# Side-chain replacements in a minibinder against a sea cucumber SCAN box protein

A binder at this site must cover nonpolar and aromatic side chains on the target's helices while accommodating the lysines, arginines and acidic residues around them. The target is a SCAN box domain-containing protein from Holothuria leucospilota, and the binder is a helical minibinder of 73 residues. All structures and binding effects are computed, and none has been tested by experiment.

Target sequence: MDYDKVKKAILQAYELVPEAYRQKFRKYRKADTQTYVEFAYQKERHFDRWCASKKVSTFDTLRQLMLVEEFKRCVNDDIKTHLEENKADNLKEVANLADQYALTHKFSKVGQTQNKGQFSRPNKKYGNSSGTTGQMY

Starting binder: SNLSPEERERIRIGRELEALAPQIIYLMAEHPYVLMDKRFRRLIKELEEEKEPSRMLDIQKKLLAILKEYAAQ

Co-folded model of the target and the binder:
């Protein structure tokens, strides 16, 4: 009997419950057989379960959940993966981690990302002294 | 068989652990509100650090008991 294997299975499942509910909420689409009222009820139910799995129960924790979620949608996949590995749960932390990642990788990305079709986010393109954006990258 | 009493007890504990784990995993997936429960979170942390099989079994029984409270609501 491998006792550590059994323990590891429980711990891995515990760590995966929030992502499973996040994906269920994000991917749930209306079936043709549902009314919009029925769809809204199920979409709300999936959202509430995701919030519970992330221990979100106040306006402040919900605000951070949603800000972090939107931030992740605005960055490239490499940065998104880096953020998910660090499990940061507030916007300030995720922004700092993203900046640290960008700094450590800027030399390897210059030849790829510059003029050859790096058309990711317009806000990054206008990131000088707010004249082009006053927004995050 | 030639198994010592201690070896037989370790096999018995291992079988109980194997039986409990799927129930715990299933109920966690069905009752995400348990992740907000401080007793449950403490027990998960204790399980992560525990290396003695009999203590693992005690912790898993406590985890399942809490999960059954949520399932009964």
């Amino acid at each position: 009997m491998d006792y550590d294997k059994v323990k590891k299975a429980i711990l891995q499942a515990y760590e995966l419950v929030p992502e499973a509910y996040r994906q269920k909420f994000r991917k749930y689409r209306k079936a043709d057989t549902q009314t919009y009222v029925e769809f809204a009820y199920q979409k709300e139910r999936h959202f509430d379960r995701w919030c519970a799995s992330k221990k979100v129960s106040t306006f402040d924790t919900l605000r951070q959940l949603m800000l972090v979620e939107e931030f992740k949608r605005c960055v490239n996949d490499d940065i998104k993966t880096h953020l998910e590995e660090n499990k940061a749960d507030n916007l300030k932390e995720v922004a700092n981690l993203a900046d640290q990642y960008a700094l450590t990788h800027k030399f390897s990305k210059v030849g790829q990302t510059q003029n050859k079709g790096q058309f990711s986010r317009p806000n990054k393109k206008y990131g000088n002294s707010s004249g082009t954006t006053g927004q995050m990258y | 068989s030639n198994l010592s009493p201690e070896e037989r007890e370790r096999i018995r504990i291992g079988r109980e652990l194997e039986a409990l784990a799927p129930q715990i995993i299933y109920l966690m997936a069905e009752h995400p509100y348990v992740l907000m429960d401080k007793r449950f979170r403490r027990l998960i942390k204790e399980l992560e650090e525990e290396k003695e099989p009999s203590r693992m079994l005690d912790i898993q029984k406590k985890l399942l008991a809490i999960l059954k409270e949520y399932a009964a609501q």

Each design makes its replacements in the current lead, initially the starting binder, and is compared with it. Replacements are kept only where stated.

## 1. R10Q and A21L

In binder helix 1, the backbone of R10 hydrogen-bonds to target Y3, and A21 touches target I10. Replacing both leaves predicted affinity about the same. Q10 keeps the backbone bond. L21 reaches target V6, A9 and I10, but binder I25 loses A9 and I10, suggesting that packing is merely redistributed.

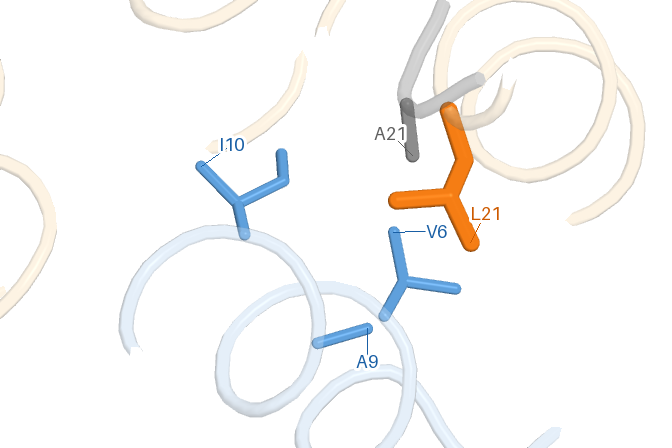
A21L beside target V6, A9 and I10, with the old side chain in gray, the new one in orange and target residues in blue. Each close-up shows one of several predicted models, with close polar atoms joined by dashes; a bond that most other predictions lack is treated as absent in the text.

## 2. L17F and E18Q

Also in helix 1, L17 rests against target Y3 and E18 against target M1. The pair of replacements has little predicted effect on binding. Both new residues add target V6, and backbone bonds shift nearby, but binder M56 loses target K7. These gains and losses may cancel.

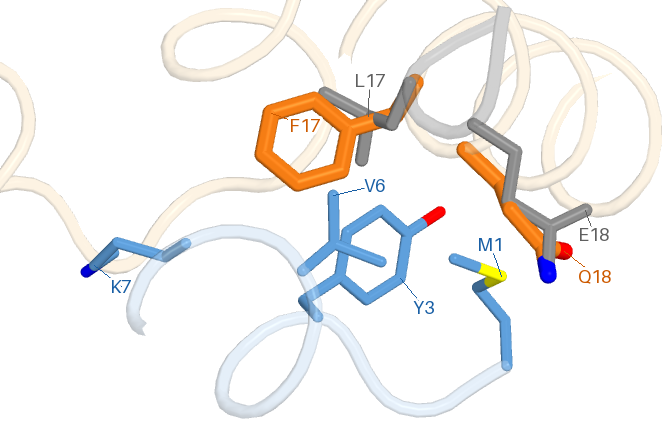
L17F and E18Q with target M1, Y3, V6 and K7.

## 3. P53Y

P53, in binder helix 4, lies against target Y3. With tyrosine here, the design is about as likely to bind, by the model. The larger ring still meets only Y3.

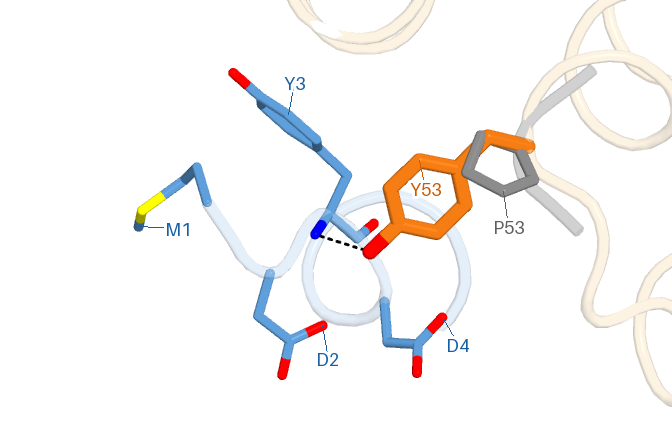
P53Y near target M1, D2, Y3 and D4.

## 4. Y33H

Y33, in binder helix 2, covers target A52. Histidine is predicted to diminish binding. H33 still touches A52, but the backbone bond from binder E30 to target R49 disappears, so the cost may lie in a disturbance of the neighboring backbone.

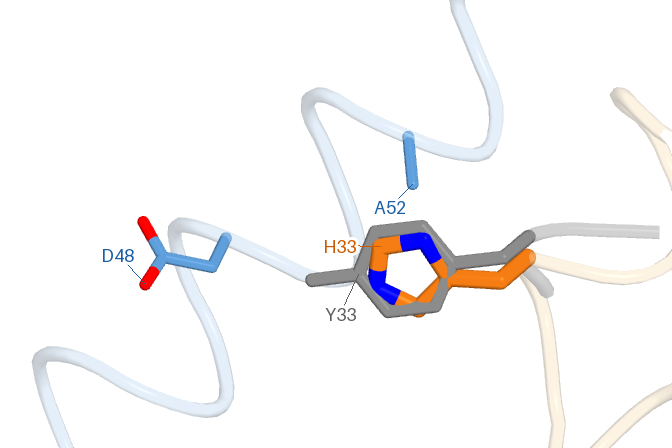
Y33H with target D48 and A52.

## 5. Y33D and L67A

Aspartate now replaces Y33 at target A52, and alanine replaces L67, a helix 4 residue with no persistent target contact. Predicted affinity is essentially unchanged. D33 retains A52, binder L35 gains a backbone bond to target Y14, and binder M36 reaches target K54. A ring at position 33 thus seems dispensable, at least alongside L67A.

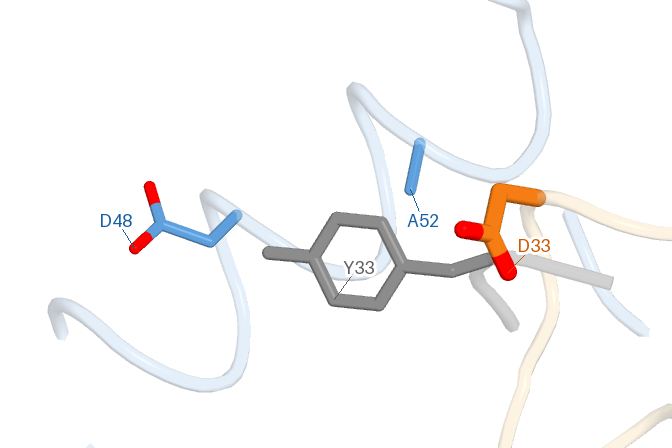
Y33D with target D48 and A52.

## 6. P53M

Methionine replaces the proline that adjoins target Y3. Binding is predicted to stay level. M53 maintains that contact, while binder R10 loses its backbone bond to Y3. With design 3, this suggests that position 53 accepts varied shapes.

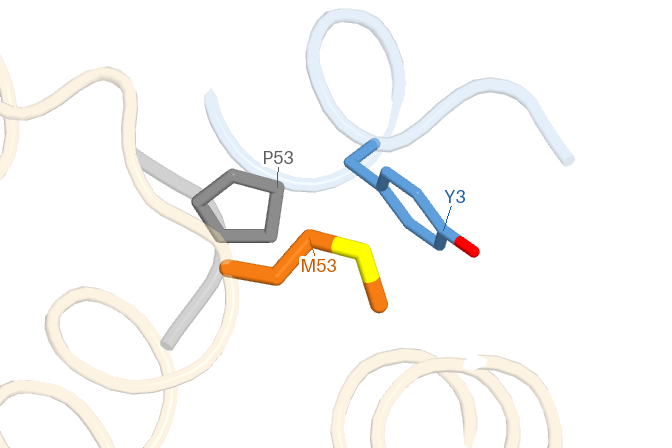
P53M beside target Y3.

## 7. I44V

I44, in binder helix 3, packs against target Y14. Shortening it to valine makes no appreciable difference to predicted affinity. V44 still reaches Y14, so the extra carbon of isoleucine probably contributes little.

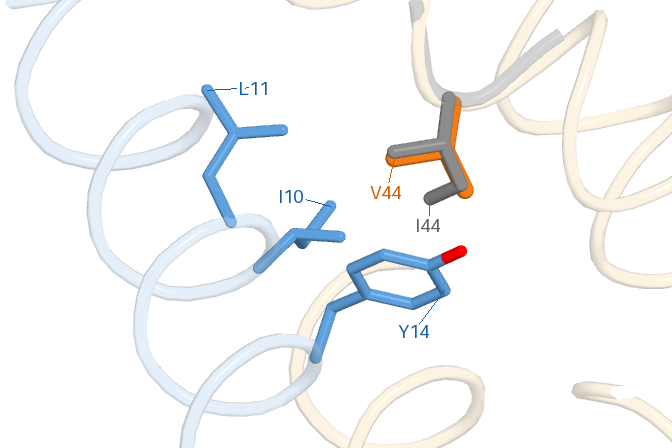
I44V with target I10, L11 and Y14.

## 8. M56I

M56 extends from helix 4 to target Y3 and K7. The isoleucine design is neither more nor less likely to bind, by the model. I56 loses Y3 and only grazes K7, but binder L47 gains a backbone bond to K7 and contact with target L11, which may compensate.

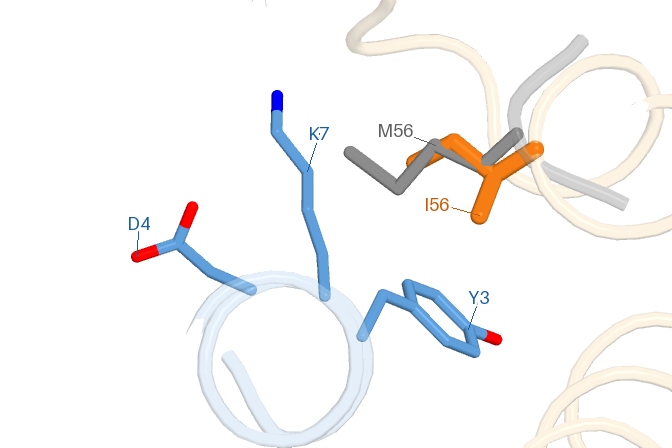
M56I with target Y3, D4 and K7.

## 9. A29G and R41Q

A29, late in helix 1, hydrogen-bonds through its backbone to target Y21, while R41 in helix 3 lies against target K55. Together, the replacements are predicted to boost binding, and this design becomes the current lead. G29 and Q41 keep the same partners, so the contacts do not explain the gain. Glutamine may relieve repulsion from K55, or glycine may ease the backbone near Y21, but neither replacement is tested alone.

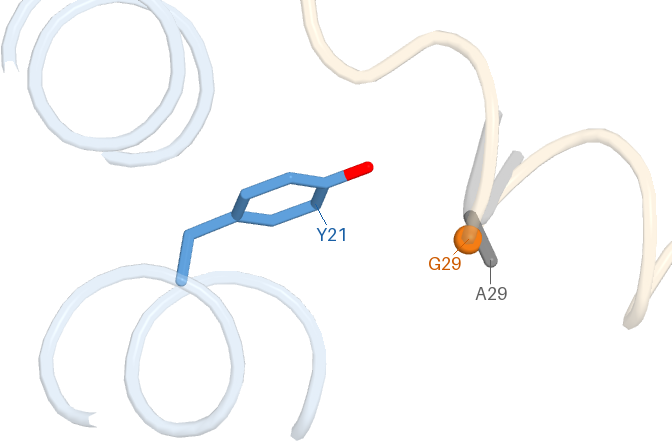
A29G beside target Y21.

## 10. L35F

L35, in helix 2, sits among target Y14, V17, P18 and S53 in the current lead. With phenylalanine, predicted affinity is higher, and L35F joins A29G and R41Q in the current lead. F35 touches the same residues. Its broad ring plausibly fills this largely nonpolar patch more fully than leucine does.

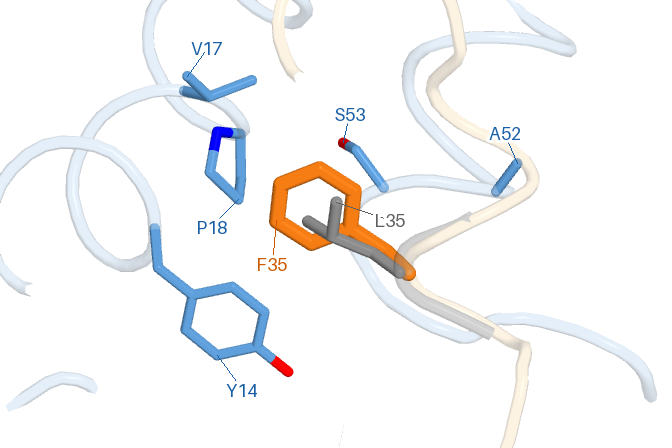
L35F with target Y14, V17, P18, A52 and S53.

## 11. L47Y

L47, in helix 3, contacts target K7 and I10. Tyrosine leaves predicted binding much as it was. Y47 adds target L11 and a backbone bond to K7, but binder E48 now lies near target E15, and repulsion between these acids may offset the added contact.

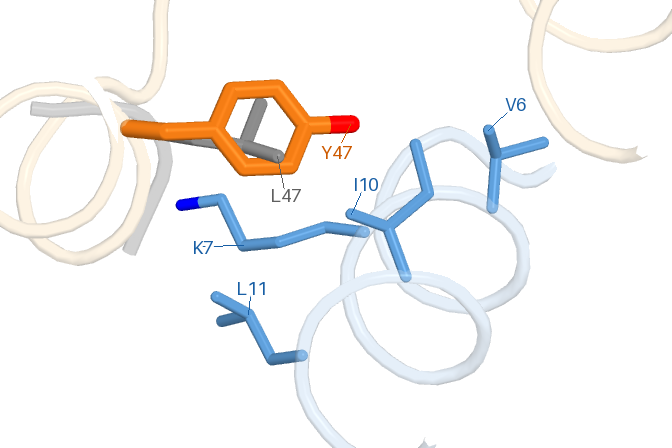
L47Y with target V6, K7, I10 and L11.

## 12. E48R

E48, in helix 3, touches target L11 and bonds to target K7 through its backbone. Reversing its charge barely moves predicted affinity. R48 preserves both interactions and forms a salt bridge with target E15. Such a pair may yield little if water solvates the separate charges equally well.

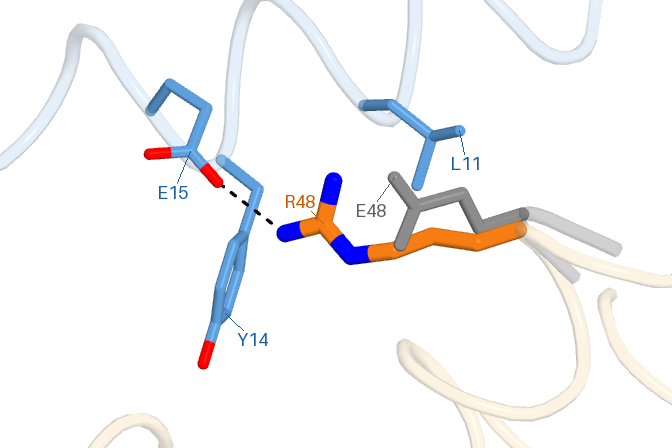
E48R with target L11, Y14 and E15.

## 13. M28R and M36W

M28 in helix 1 covers target A13 and Y14, and M36 in helix 2 meets target A52 and S57. With both replaced, the design is far less likely to bind, by the model. R28 hydrogen-bonds to the backbone of A13 and Y14, while W36 bonds to that of A52 and touches target K55. Binder E30 gains salt bridges with target R45 and R49, yet binder F35 loses target V17, P18 and S53.

The new polar interactions apparently cannot repay the disrupted packing. A charge on a nonpolar surface, the bulk of tryptophan, or both could be responsible.

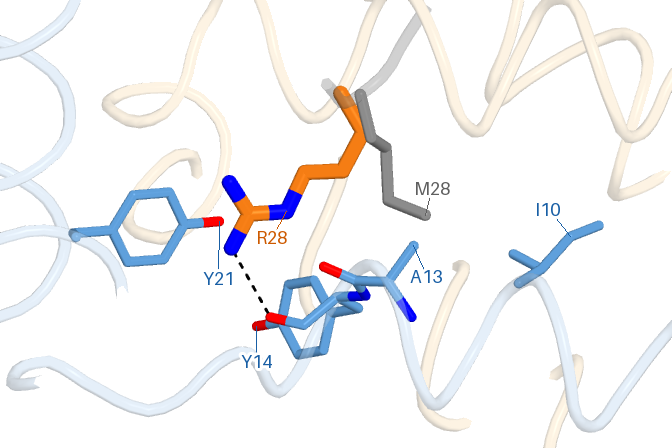
M28R with target I10, A13, Y14 and Y21.

## 14. L17I

Isoleucine replaces L17, the helix 1 leucine against target Y3. Predicted affinity holds steady. I17 adds target V6 and binder E18 touches target M1, contacts that may be too peripheral to matter.

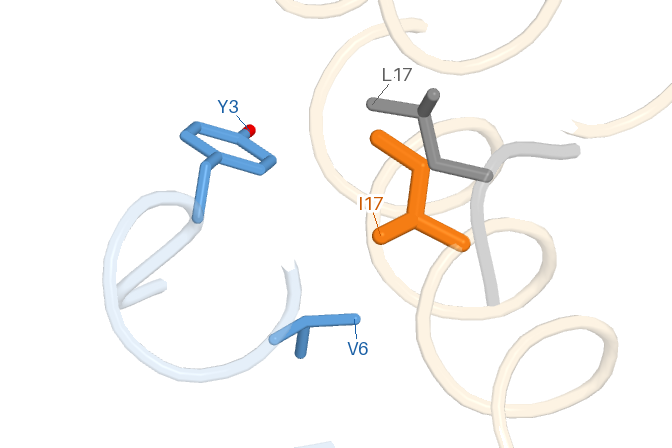
L17I with target Y3 and V6.

## 15. F35N and E50R

F35 contacts target Y14, V17, P18 and S53, while E50, in a binder loop, makes a backbone bond to target K7. The double replacement is predicted to bind about as well as the current lead. N35 retains only S53 and hydrogen-bonds to its backbone, and R50 keeps the bond to K7. Binder M28 gains target I10, L47 gains target L11 and a backbone bond to K7, and M36 loses target S57. The new interactions may make up for the missing ring, although the two replacements cannot be separated.

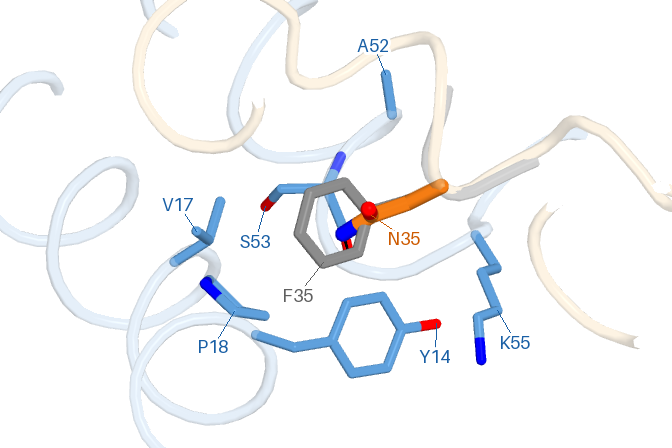
F35N with target Y14, V17, P18, A52, S53 and K55.

## 16. E18N and I25F

In helix 1, E18 lies near the similarly charged target D2, and I25 spans target A9, I10 and A13. The model indicates no clear change in binding. N18 removes the charge pairing and brushes target V6, while F25 keeps only A13. Reduced repulsion and new backbone bonds, from binder H31 to target Y21 and binder L47 to target K7, may balance the lost packing.

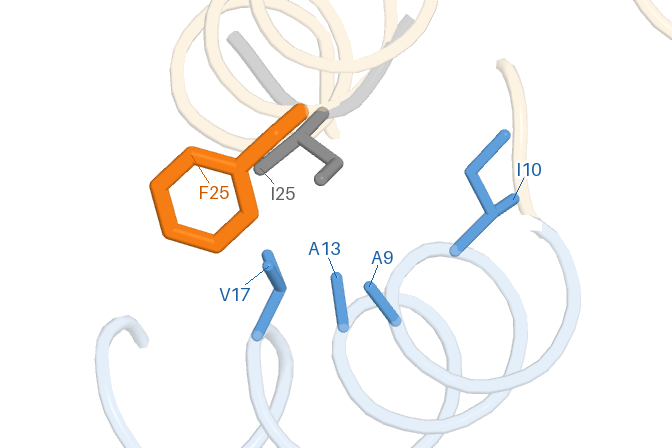
I25F with target A9, I10, A13 and V17.

## 17. L17Y

Tyrosine replaces L17 next to target Y3. The resulting predicted affinity is comparable to the current lead's. Y17 packs against target Y3 and V6 and hydrogen-bonds to the backbone of Y3 and K7, while the backbone bond to Y3 passes from binder R10 to G14. As with phenylalanine and isoleucine, reaching V6 brings no evident benefit.

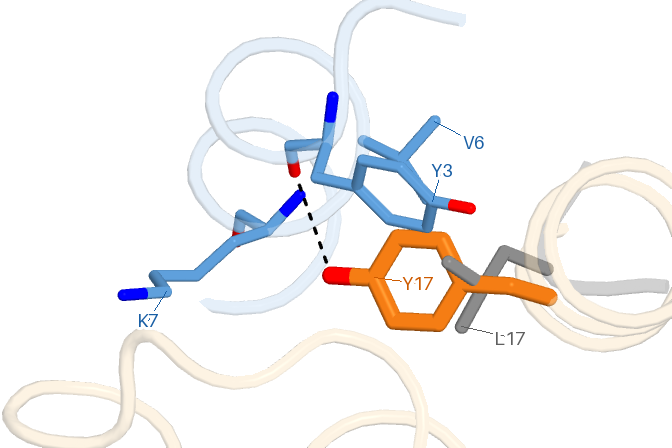
L17Y with target Y3, V6 and K7.

## The resulting binder

Design 10, carrying A29G, L35F and R41Q, is the best overall. Its predicted affinity is much higher than the starting binder's, and its interface is modeled with confidence.

Final binder: SNLSPEERERIRIGRELEALAPQIIYLMGEHPYVFMDKRFQRLIKELEEEKEPSRMLDIQKKLLAILKEYAAQ

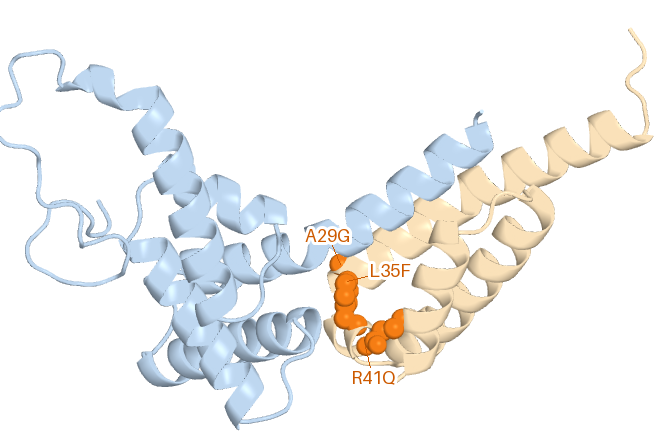
The final complex, with the target in pale blue, the binder in pale orange and side chains that differ from the start as orange spheres.

## What the predictions favor

The modeled interface rests on nonpolar packing. Binder A21, I24, I25 and L47 surround target I10, and binder M28, F35, F40 and I44 surround target Y14. Binder P32, Y33 and M36 extend the contact to target Y21, R49 and A52.

The predictions favor phenylalanine over leucine at binder position 35, the only isolated gain, although asparagine is tolerated together with E50R. They also favor glycine at 29 combined with neutral glutamine at 41, beside target K55. Binder positions 17, 44, 47, 48, 53 and 56 accept the alternatives tried without predicted benefit.

The changes to avoid are histidine at binder position 33 and the combination of arginine at 28 with tryptophan at 36, where the methionines are the safer choice. Added hydrogen bonds and salt bridges do not by themselves raise predicted affinity, so the predictions favor keeping the packing around target Y14, V17 and P18 over seeking more polar contacts.